# A minibinder on the sheet of a DUF493 domain

The binder covers a partly hydrophobic face of the target's β-sheet, together with a polar loop on one side and a helix on the other. The target is a DUF493 domain-containing protein from Campylobacterota, and the binder is a 92-residue minibinder. All structures here, and every rise or fall in binding, come from computation and have not been checked by measurement.

Target sequence: METINEKLEKEELSYPRQWGFKIIGRDKEKLAAAVKEVLGHKEHLSSPGNASRTGKFHSHNASCHVESKEERDKLFKAFQDHEDVDMVI

Starting binder: QKKKKIIQLILLKLLKIYQKNGKISTTKFKKASNKVMAEFDVDEDDILDFLDLLEQGEDPDSPSQVEFNDQSVVFTKKELKEIIKQFKKLIQ

This is the structural model for those sequences.
């Protein structure tokens, strides 16, 4: 039996390609700054998302071209490790 | 901070349970997650607030990734939406 995760991992993604990130944190201004810190060396899109029901969390969307899976993973990890980013997908 | 990493781990656990079984059961989720949630003071409302933000405004067929340490799960927003629906039923 093959899960959706197993099927997607078997399919080769072609590069270069556009890749999107969604980051979540507690301070919307710091999320925008995190995008500039991680993606500022290249052309990118950055837009605020929404607040959670409680107002405790905010989302922010970002995207850029990536030349390879290695670049994608490096940027993903940079967001993941950022002190103001609670989650990246 | 360790709390944000625990929420990522919990999402990864929910996805693994769902992808394996086609659904989330209370017993399997609690068995996988109770100790970690208690140790790091994460409750179901914290998880739900994150899940609601992840669901918004996305192409349902586009892939996404969640990663914790050396474990990674690729999923679709459609799967995430289904997980959120089931999780809400679990905590009612």
């Amino acid at each position: 039996m093959e899960t959706i995760n197993e099927k997607l991992e078997k399919e080769e993604l072609s590069y270069p390609r556009q890749w999107g990130f969604k980051i979540i944190g507690r301070d919307k201004e710091k999320l925008a700054a995190a995008v500039k810190e991680v993606l500022g060396h290249k052309e990118h899109l950055s837009s605020p998302g929404n607040a959670s029901r409680t107002g405790k969390f905010h989302s922010h969307n970002a995207s850029c071209h990536v030349e390879s899976k290695e670049e994608r993973d490096k940027l993903f990890k940079a967001f993941q490790d950022h002190e103001d980013v609670d989650m990246v997908i | 901070q360790k709390k944000k990493k625990i929420i990522q781990l919990i999402l990864l656990k929910l996805l693994k349970i769902y992808q394996k079984n086609g659904k989330i059961s209370t017993t399997k989720f609690k068995k996988a997650s109770n100790k970690v949630m208690a140790e790091f003071d994460v409750d179901e409302d914290d998880i739900l607030d994150f899940l609601d933000l992840l669901e918004q405004g996305e192409d349902p067929d586009s892939p996404s990734q969640v990663e914790f340490n050396d474990q990674s799960v690729v999923f679709t927003k459609k799967e995430l939406k289904e997980i959120i629906k089931q999780f809400k039923k679990l905590i009612q």

The binder's helix 3 lies across the target's Ile24 and the stretch from Asn50 to Ser59. Its helix 1 meets the target around Met87, while its two strands reach the target's Phe76 and Ile89. Each variant is built on, and compared with, the running best, initially the starting binder.

## Helix 3 and the sheet face

The first variant combines Leu11Phe, Phe50Tyr and Leu53Lys. Binder Leu11 has no steady contact, Phe50 rests on the target's Ile24, Phe57 and Met87, and Leu53 nestles among target residues including Ile24, Phe57 and His58. Predicted affinity falls, and the binder cannot be placed reliably. Burying a charge and a hydroxyl against hydrophobic side chains may be costly, though no change is tested separately.

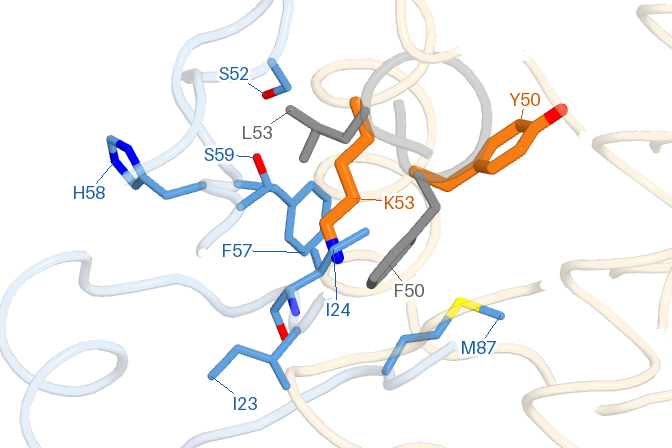
Leu53Lys and Phe50Tyr, overlaid on the earlier pose near target Ile24, Phe57 and Met87, with old side chains gray, new ones orange and target residues blue. Throughout, dashed lines are the polar contacts of just the one model drawn; a bond that most other predictions lack is treated as absent in the text.

Next come Asp49Ser, Phe50Trp, Val73Thr and Val74Ser. Binder Asp49 forms a salt bridge with the target's Arg53 and a hydrogen bond with its Thr54, next to the hydrophobic contacts of binder Phe50. The two valines lie by the target's N-terminal segment, where Val74 bonds through its backbone to target Asn5. The predicted effect is negative, and the pose becomes uncertain. Serine gives up the charge and tryptophan needs more room, either of which could contribute.

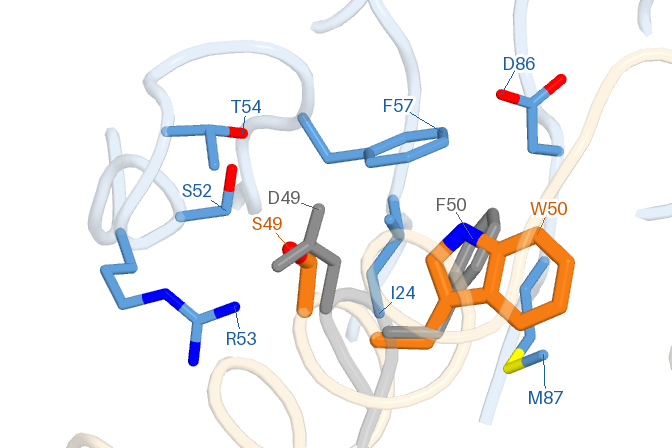
Asp49Ser and Phe50Trp beside target Arg53, Thr54 and Phe57.

Leu53Ile alters only the branching of the binder side chain between the target's Ile24 and its loop. Predicted affinity is essentially unchanged. Isoleucine loses target Ile24 but keeps leucine's other neighbors, so the site seems to tolerate a similar aliphatic group. The running best keeps leucine.

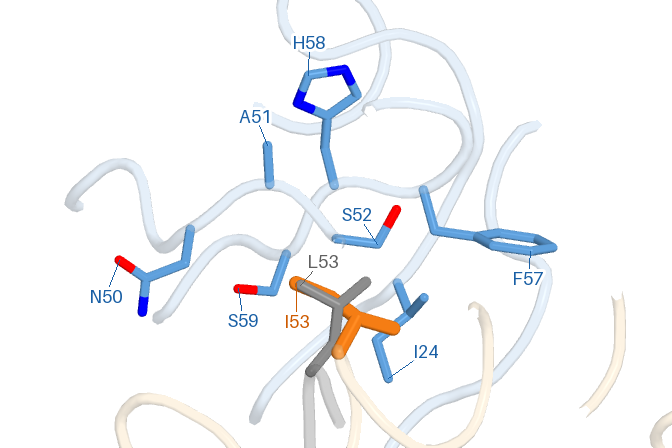
Leu53Ile among target Ile24, Ser52, Phe57 and His58.

Another variant carries Asp49Pro, Leu53Pro, Gln56Met and Lys77Ile. Besides the two helix 3 anchors, it replaces binder Gln56, which hydrogen-bonds to target Asn50, and Lys77, which grazes target Ile89. The predicted effect is negative, with no trustworthy placement. Proline lacks the amide hydrogen that a helix uses for bonding, so two of them plausibly distort helix 3.

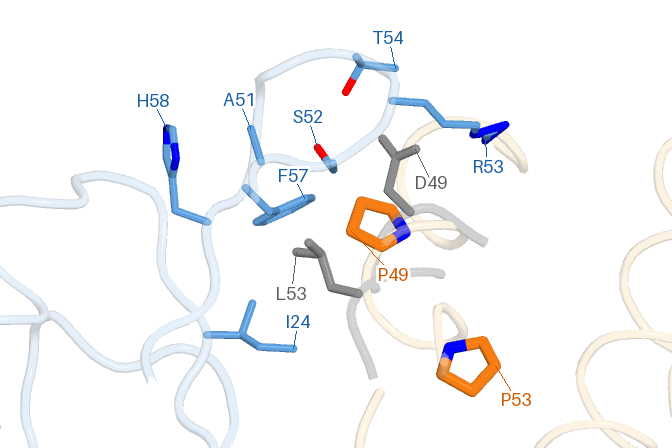
Leu53Pro and Asp49Pro, overlaid on the earlier pose near target Ile24, Arg53 and Phe57.

Leu53Tyr, on its own, puts an aromatic ring where the binder's leucine meets target Ile24, Phe57 and His58. Predicted affinity falls steeply, and no dependable pose emerges. Since isoleucine is accepted, the likely explanation is that this hollow cannot hold a large, rigid ring with a polar tip.

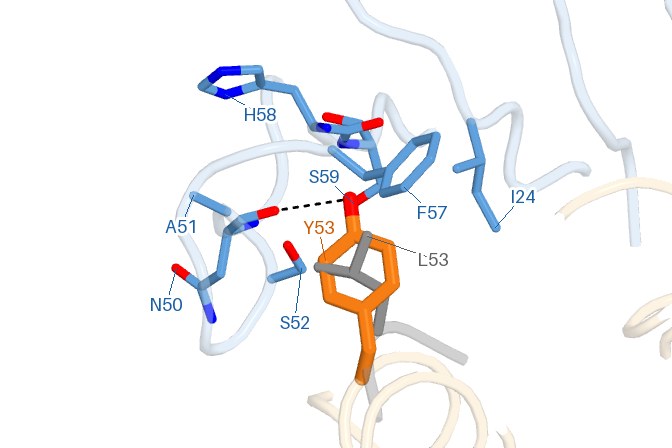
Leu53Tyr beside target Ile24, Phe57 and His58.

## Strand 1 and the polar rim

Ser64Ala removes a hydroxyl from the binder's strand 1, where the serine leans on target Ile89. The predicted effect is positive, and this becomes the running best. Alanine only brushes the target's Trp19 and Ile89, while binder Asp46 gains contact with target Phe57 and binder Gln65 bonds to target Asp73. A methyl group probably suits these nonpolar neighbors better than a hydroxyl, which prefers water.

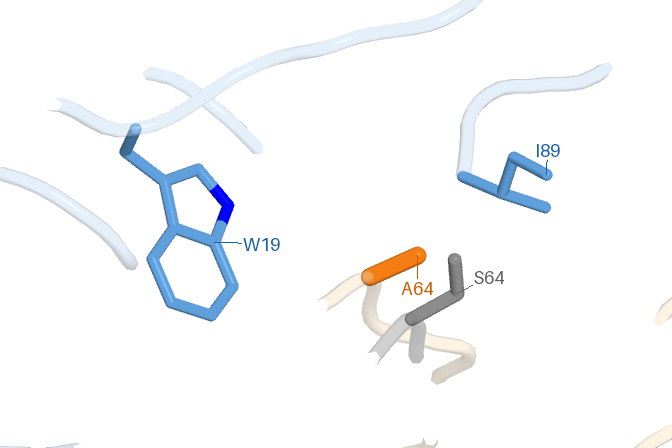
Ser64Ala near target Trp19 and Ile89.

Gln8Ala, Asp49Glu, Phe50Met and Pro63Glu are then made together. In the running best, binder Gln8 touches target Met87, and Asp49 hydrogen-bonds to target Ser52 and Thr54. Binder Phe50 covers the patch around target Ile24, and Pro63 lies on target Trp19. Predicted affinity rises sharply, and all four changes are carried forward.

Binder Glu49 keeps the hydrogen bonds and forms the salt bridge to target Arg53 that aspartate had lost. Binder Glu63 pairs with target Arg17 while still covering Trp19. Binder Ala8 stays on target Met87, and Met50 retains target Ile24 and Phe57. Long acidic side chains reaching the arginines are a plausible cause, but the credit belongs to the set.

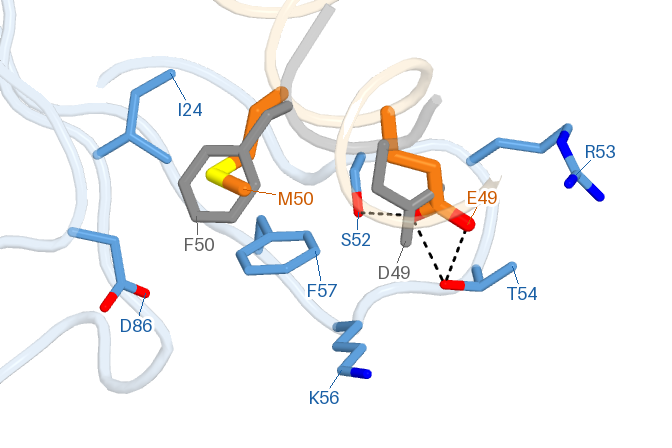
Asp49Glu and Phe50Met with target Ile24, Arg53, Thr54 and Phe57.

The following variant contains Lys20Leu, Glu49Tyr and Leu54Ile. Binder Lys20 skims target Ile4, Glu49 holds the target's loop, and Leu54 sits on the target's Ile24, Met87 and Ile89. The predicted effect is strongly negative, and the binder's position is left in doubt. Tyrosine cannot form the salt bridge, and β-branched isoleucine may fit less well, but their shares cannot be separated here.

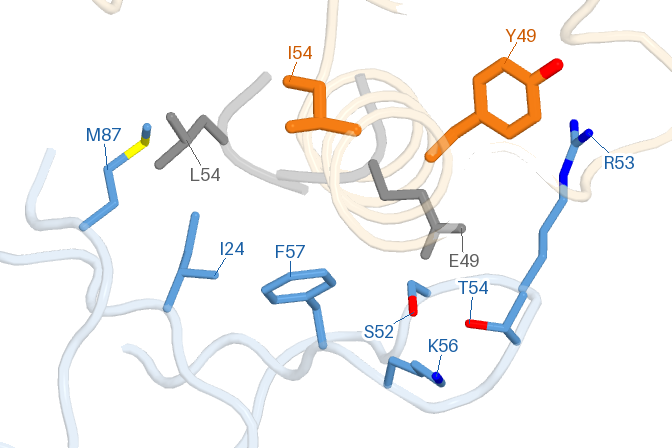
Glu49Tyr and Leu54Ile near target Ile24, Arg53 and Met87.

Glu67Asp shortens a binder side chain that lies along target Phe76, at a position that also makes a backbone hydrogen bond with target Gln80. Predicted affinity falls a long way. Aspartate still touches Phe76, but the Gln80 bond disappears, as does the bond from binder Lys4 to the backbone of target Val85. With the charge conserved, length and backbone preference are the likely causes, since aspartate is a poor strand former.

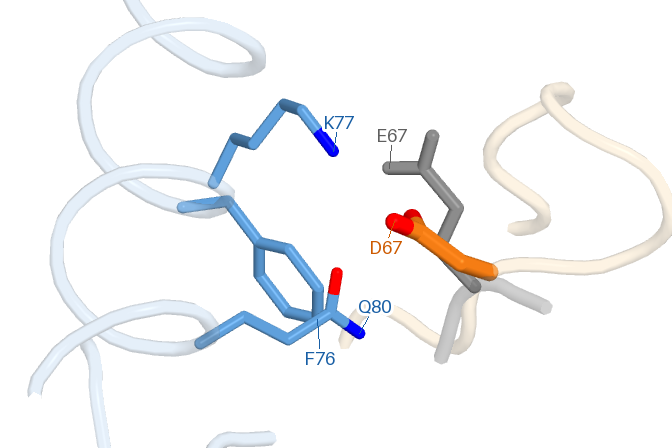
Glu67Asp beside target Phe76, Lys77 and Gln80.

## Helix 1, strand 2 and their neighbors

Lys4Glu, Asp46Glu, Leu53Ala and Ser72Asp form the next set. Binder Lys4 hydrogen-bonds to the backbone of target His82 and Val85, and Asp46 pairs with target Lys56. Binder Leu53 fills its hollow, while Ser72 has no lasting partner. The predicted effect is heavily negative. The binder adopts a different pose in which none of the new residues holds a steady contact. Glutamate cannot donate hydrogen bonds to backbone carbonyls and alanine leaves a cavity, so two anchors are probably lost at once.

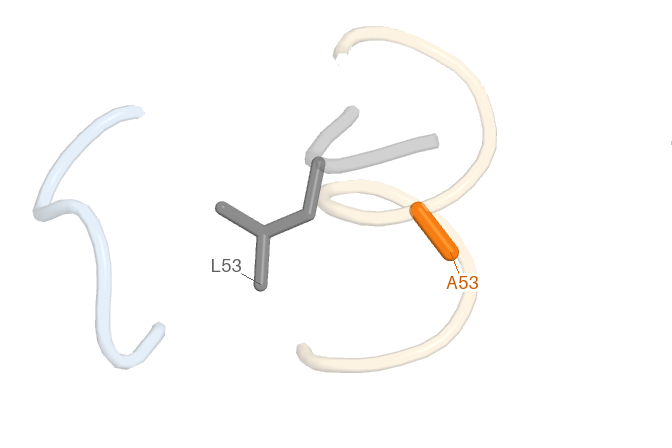
Leu53Ala, with the old binder overlaid on the new pose and no target residue close enough to draw.

Lys4His comes with Gln56Asn, Asn69Tyr and Val74Leu. Binder Lys4 bonds to the target's backbone and Gln56 to target Asn50. Binder Asn69 is free of the target, and Val74 lightly touches its Leu8 and Trp19, among others. Predicted affinity falls substantially as the pose shifts. His4 and Asn56 make none of the old hydrogen bonds, and the salt bridges of binder Glu49 and Glu63 open. The shorter side chains may be unable to reach their partners.

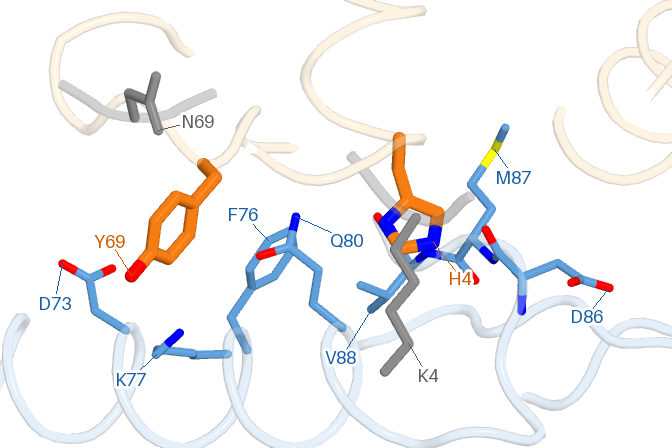
Lys4His and Asn69Tyr, with the old binder overlaid on the new pose, near target Phe76, Gln80 and Asp86.

Gln1His, Lys77Met and Ile83Val replace three binder residues that have no steady contact with the target. Predicted affinity rises, making this the running best. Binder Met77 just reaches target Ile89, and binder Lys4 adds a hydrogen bond to the backbone of target Gln80. Methionine may be a better neighbor than lysine for that isoleucine, but the contacts explain little of the gain.

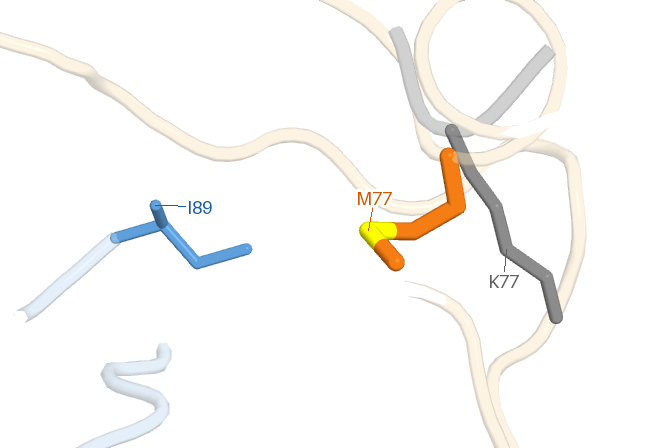
Lys77Met near target Ile89.

A further variant joins Lys5Asn, Asn34Asp and Phe75Leu. Of the old binder residues, only Phe75 has a steady partner, target Ile89. The predicted effect is large and negative. In a shifted pose, binder Leu75 meets target Lys7 instead, and binder Lys4 loses its backbone bonds. Binder Asn5 bonds to the backbone of target Val88, apparently without making up for these losses.

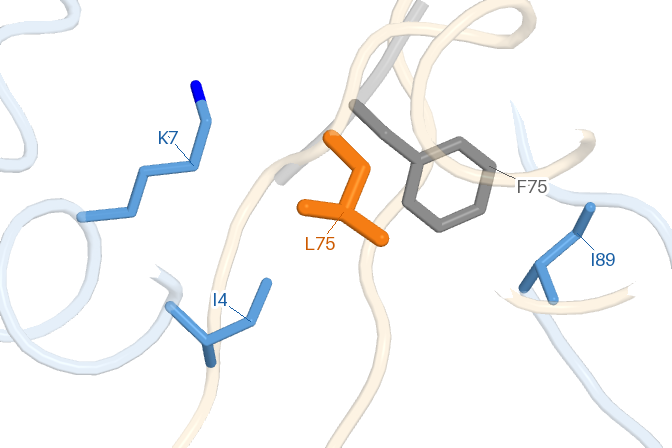
Phe75Leu with target Ile4, Lys7 and Ile89.

Ala8Leu, Glu49Ala, Leu53Ile and Glu67Gln touch several parts of the interface. Binder Ala8 rests on target Met87, Glu49 grips the loop, Leu53 occupies the hollow and Glu67 lies on target Phe76. Predicted affinity falls markedly. Binder Ala49 keeps only target Phe57, Leu8 makes merely glancing contacts, and Gln67 lacks the bond to target Gln80. Leu53Ile was neutral in an earlier background, so suspicion rests on the other three changes.

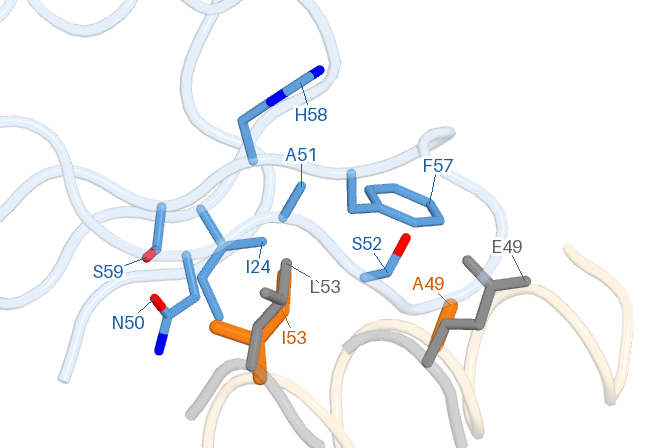
Leu53Ile and Glu49Ala near target Ile24, Ser52 and Phe57.

Lys4Val, Gln56Asn and Phe75Ile are tried together. Binder Lys4 bonds to the backbone of target Gln80, His82 and Val85, Gln56 bonds to target Lys22 and Asn50, and Phe75 covers target Ile89. The predicted effect is strongly negative. Val4 has no side-chain donor, Asn56 scarcely reaches its former partners, and Ile75 turns to target Lys7. Any of these losses could matter.

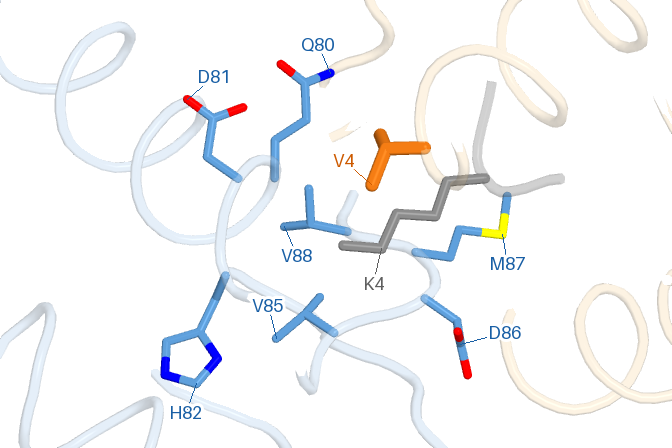
Lys4Val near target Gln80, His82, Val85 and Asp86.

Lys5Asn is now tested alone, at a binder position with no steady target contact. Predicted affinity falls sharply. The asparagine finds no partner either, yet the pose shifts and binder Ala8 leaves target Met87. Direct contacts do not explain this result. Asparagine's low helix propensity might unsettle helix 1, or the lost positive charge might matter at a distance.

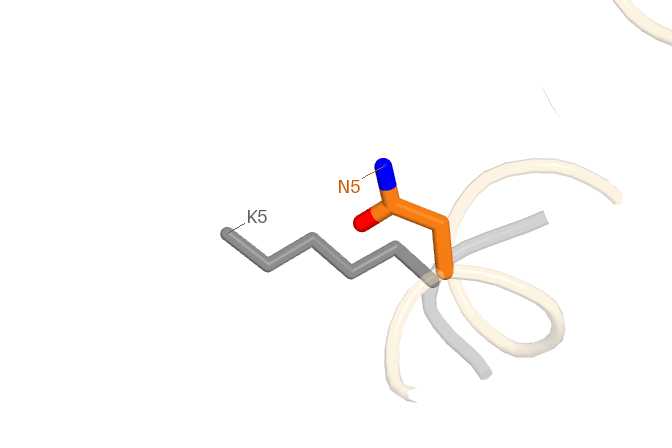
Lys5Asn, with no target residue close enough to draw.

Phe75Ile, also alone, takes away the binder's ring on target Ile89. The predicted effect is negative and large. As with leucine at this position, the new side chain meets target Lys7, the pose slips, and binder Lys4 loses its backbone bonds. Hydrophobicity alone seems insufficient, and the ring's size and shape may help set the binder's orientation.

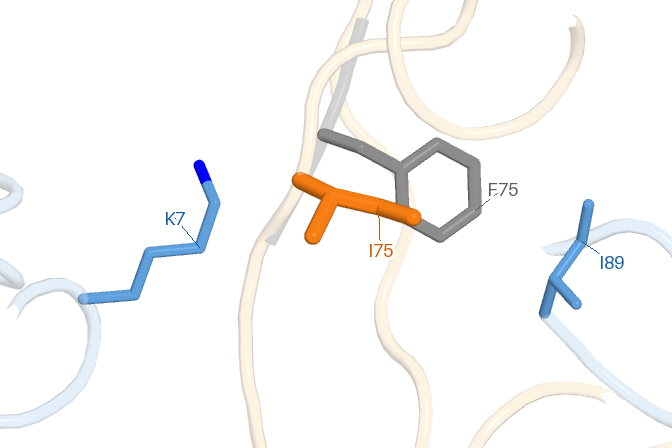
Phe75Ile with target Lys7 and Ile89.

Lys4His returns with Ile7Phe and Gln56Tyr. Binder Lys4 holds the target's backbone, Ile7 lies on target Met87, and Gln56 bonds to target Lys22 and Asn50. Predicted affinity falls. His4 makes only faint contacts, Phe7 moves to target Phe57, and Tyr56 keeps the backbone bond to Lys22 but merely rests on Asn50. Binder Glu63 also leaves target Arg17. The added rings seem not to repay the lost polar contacts.

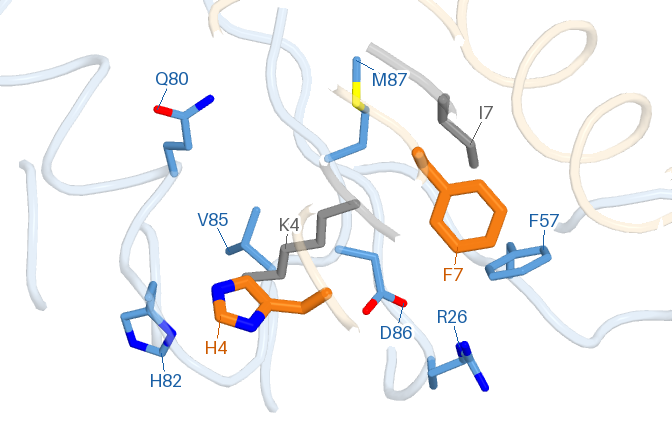
Lys4His and Ile7Phe near target Phe57, His82, Val85 and Met87.

## Helix 3 and the target's loop

Glu49Tyr, by itself, replaces the binder glutamate that hydrogen-bonds to target Ser52 and Thr54 and pairs with Arg53. Predicted affinity falls steeply. The binder takes a different pose, with tyrosine bonding to target Asn50 and the backbone of Ser59. Those bonds evidently do not replace the carboxylate's hold on the loop, which fits the declines of the variants carrying serine, proline or alanine here.

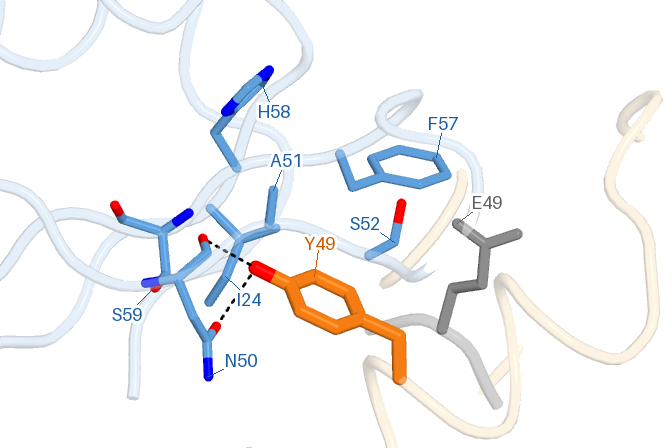
Glu49Tyr near target Asn50, Ser52, Phe57 and Ser59.

## The whole interface

The best design overall is the variant that added Gln1His, Lys77Met and Ile83Val, and it also carries Ser64Ala, Gln8Ala, Asp49Glu, Phe50Met and Pro63Glu. Its predicted affinity is far above that of the starting binder, and its interface is modelled with confidence.

Final binder: HKKKKIIALILLKLLKIYQKNGKISTTKFKKASNKVMAEFDVDEDDILEMLDLLEQGEDPDSEAQVEFNDQSVVFTMKELKEVIKQFKKLIQ

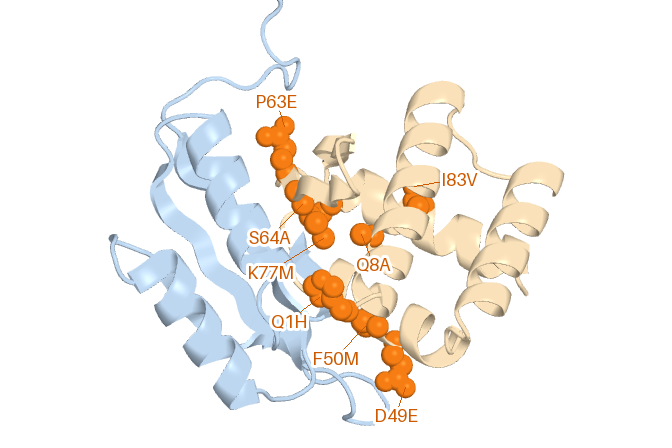
The final complex, with the target pale blue, the binder pale orange and side chains that differ from the start as orange spheres.

At the center, the predictions favor medium-sized nonpolar side chains on the target's Ile24, Phe57, Met87 and Ile89. Binder position 53 takes leucine or isoleucine, supported by Met50 and Leu54, with Ile7 and Ala8 on target Met87. Near target Ile89, they favor alanine over serine at binder position 64 and phenylalanine at 75.

Around the rim, they favor polar side chains with the right charge and reach. Binder Glu49, Glu63 and Asp46 pair with target Arg53, Arg17 and Lys56, respectively, and binder Glu67 lies along target Phe76. Binder Lys4 bonds to the target's backbone and Gln56 to its Asn50. Every variant replacing either one declines, though always with other changes present.

The clearest changes to avoid, each predicted to be costly on its own, are tyrosine at binder position 49 or 53, aspartate at 67, isoleucine at 75 and asparagine at 5. The last is a reminder that a residue with no steady target contact may still help hold the modelled interface in place.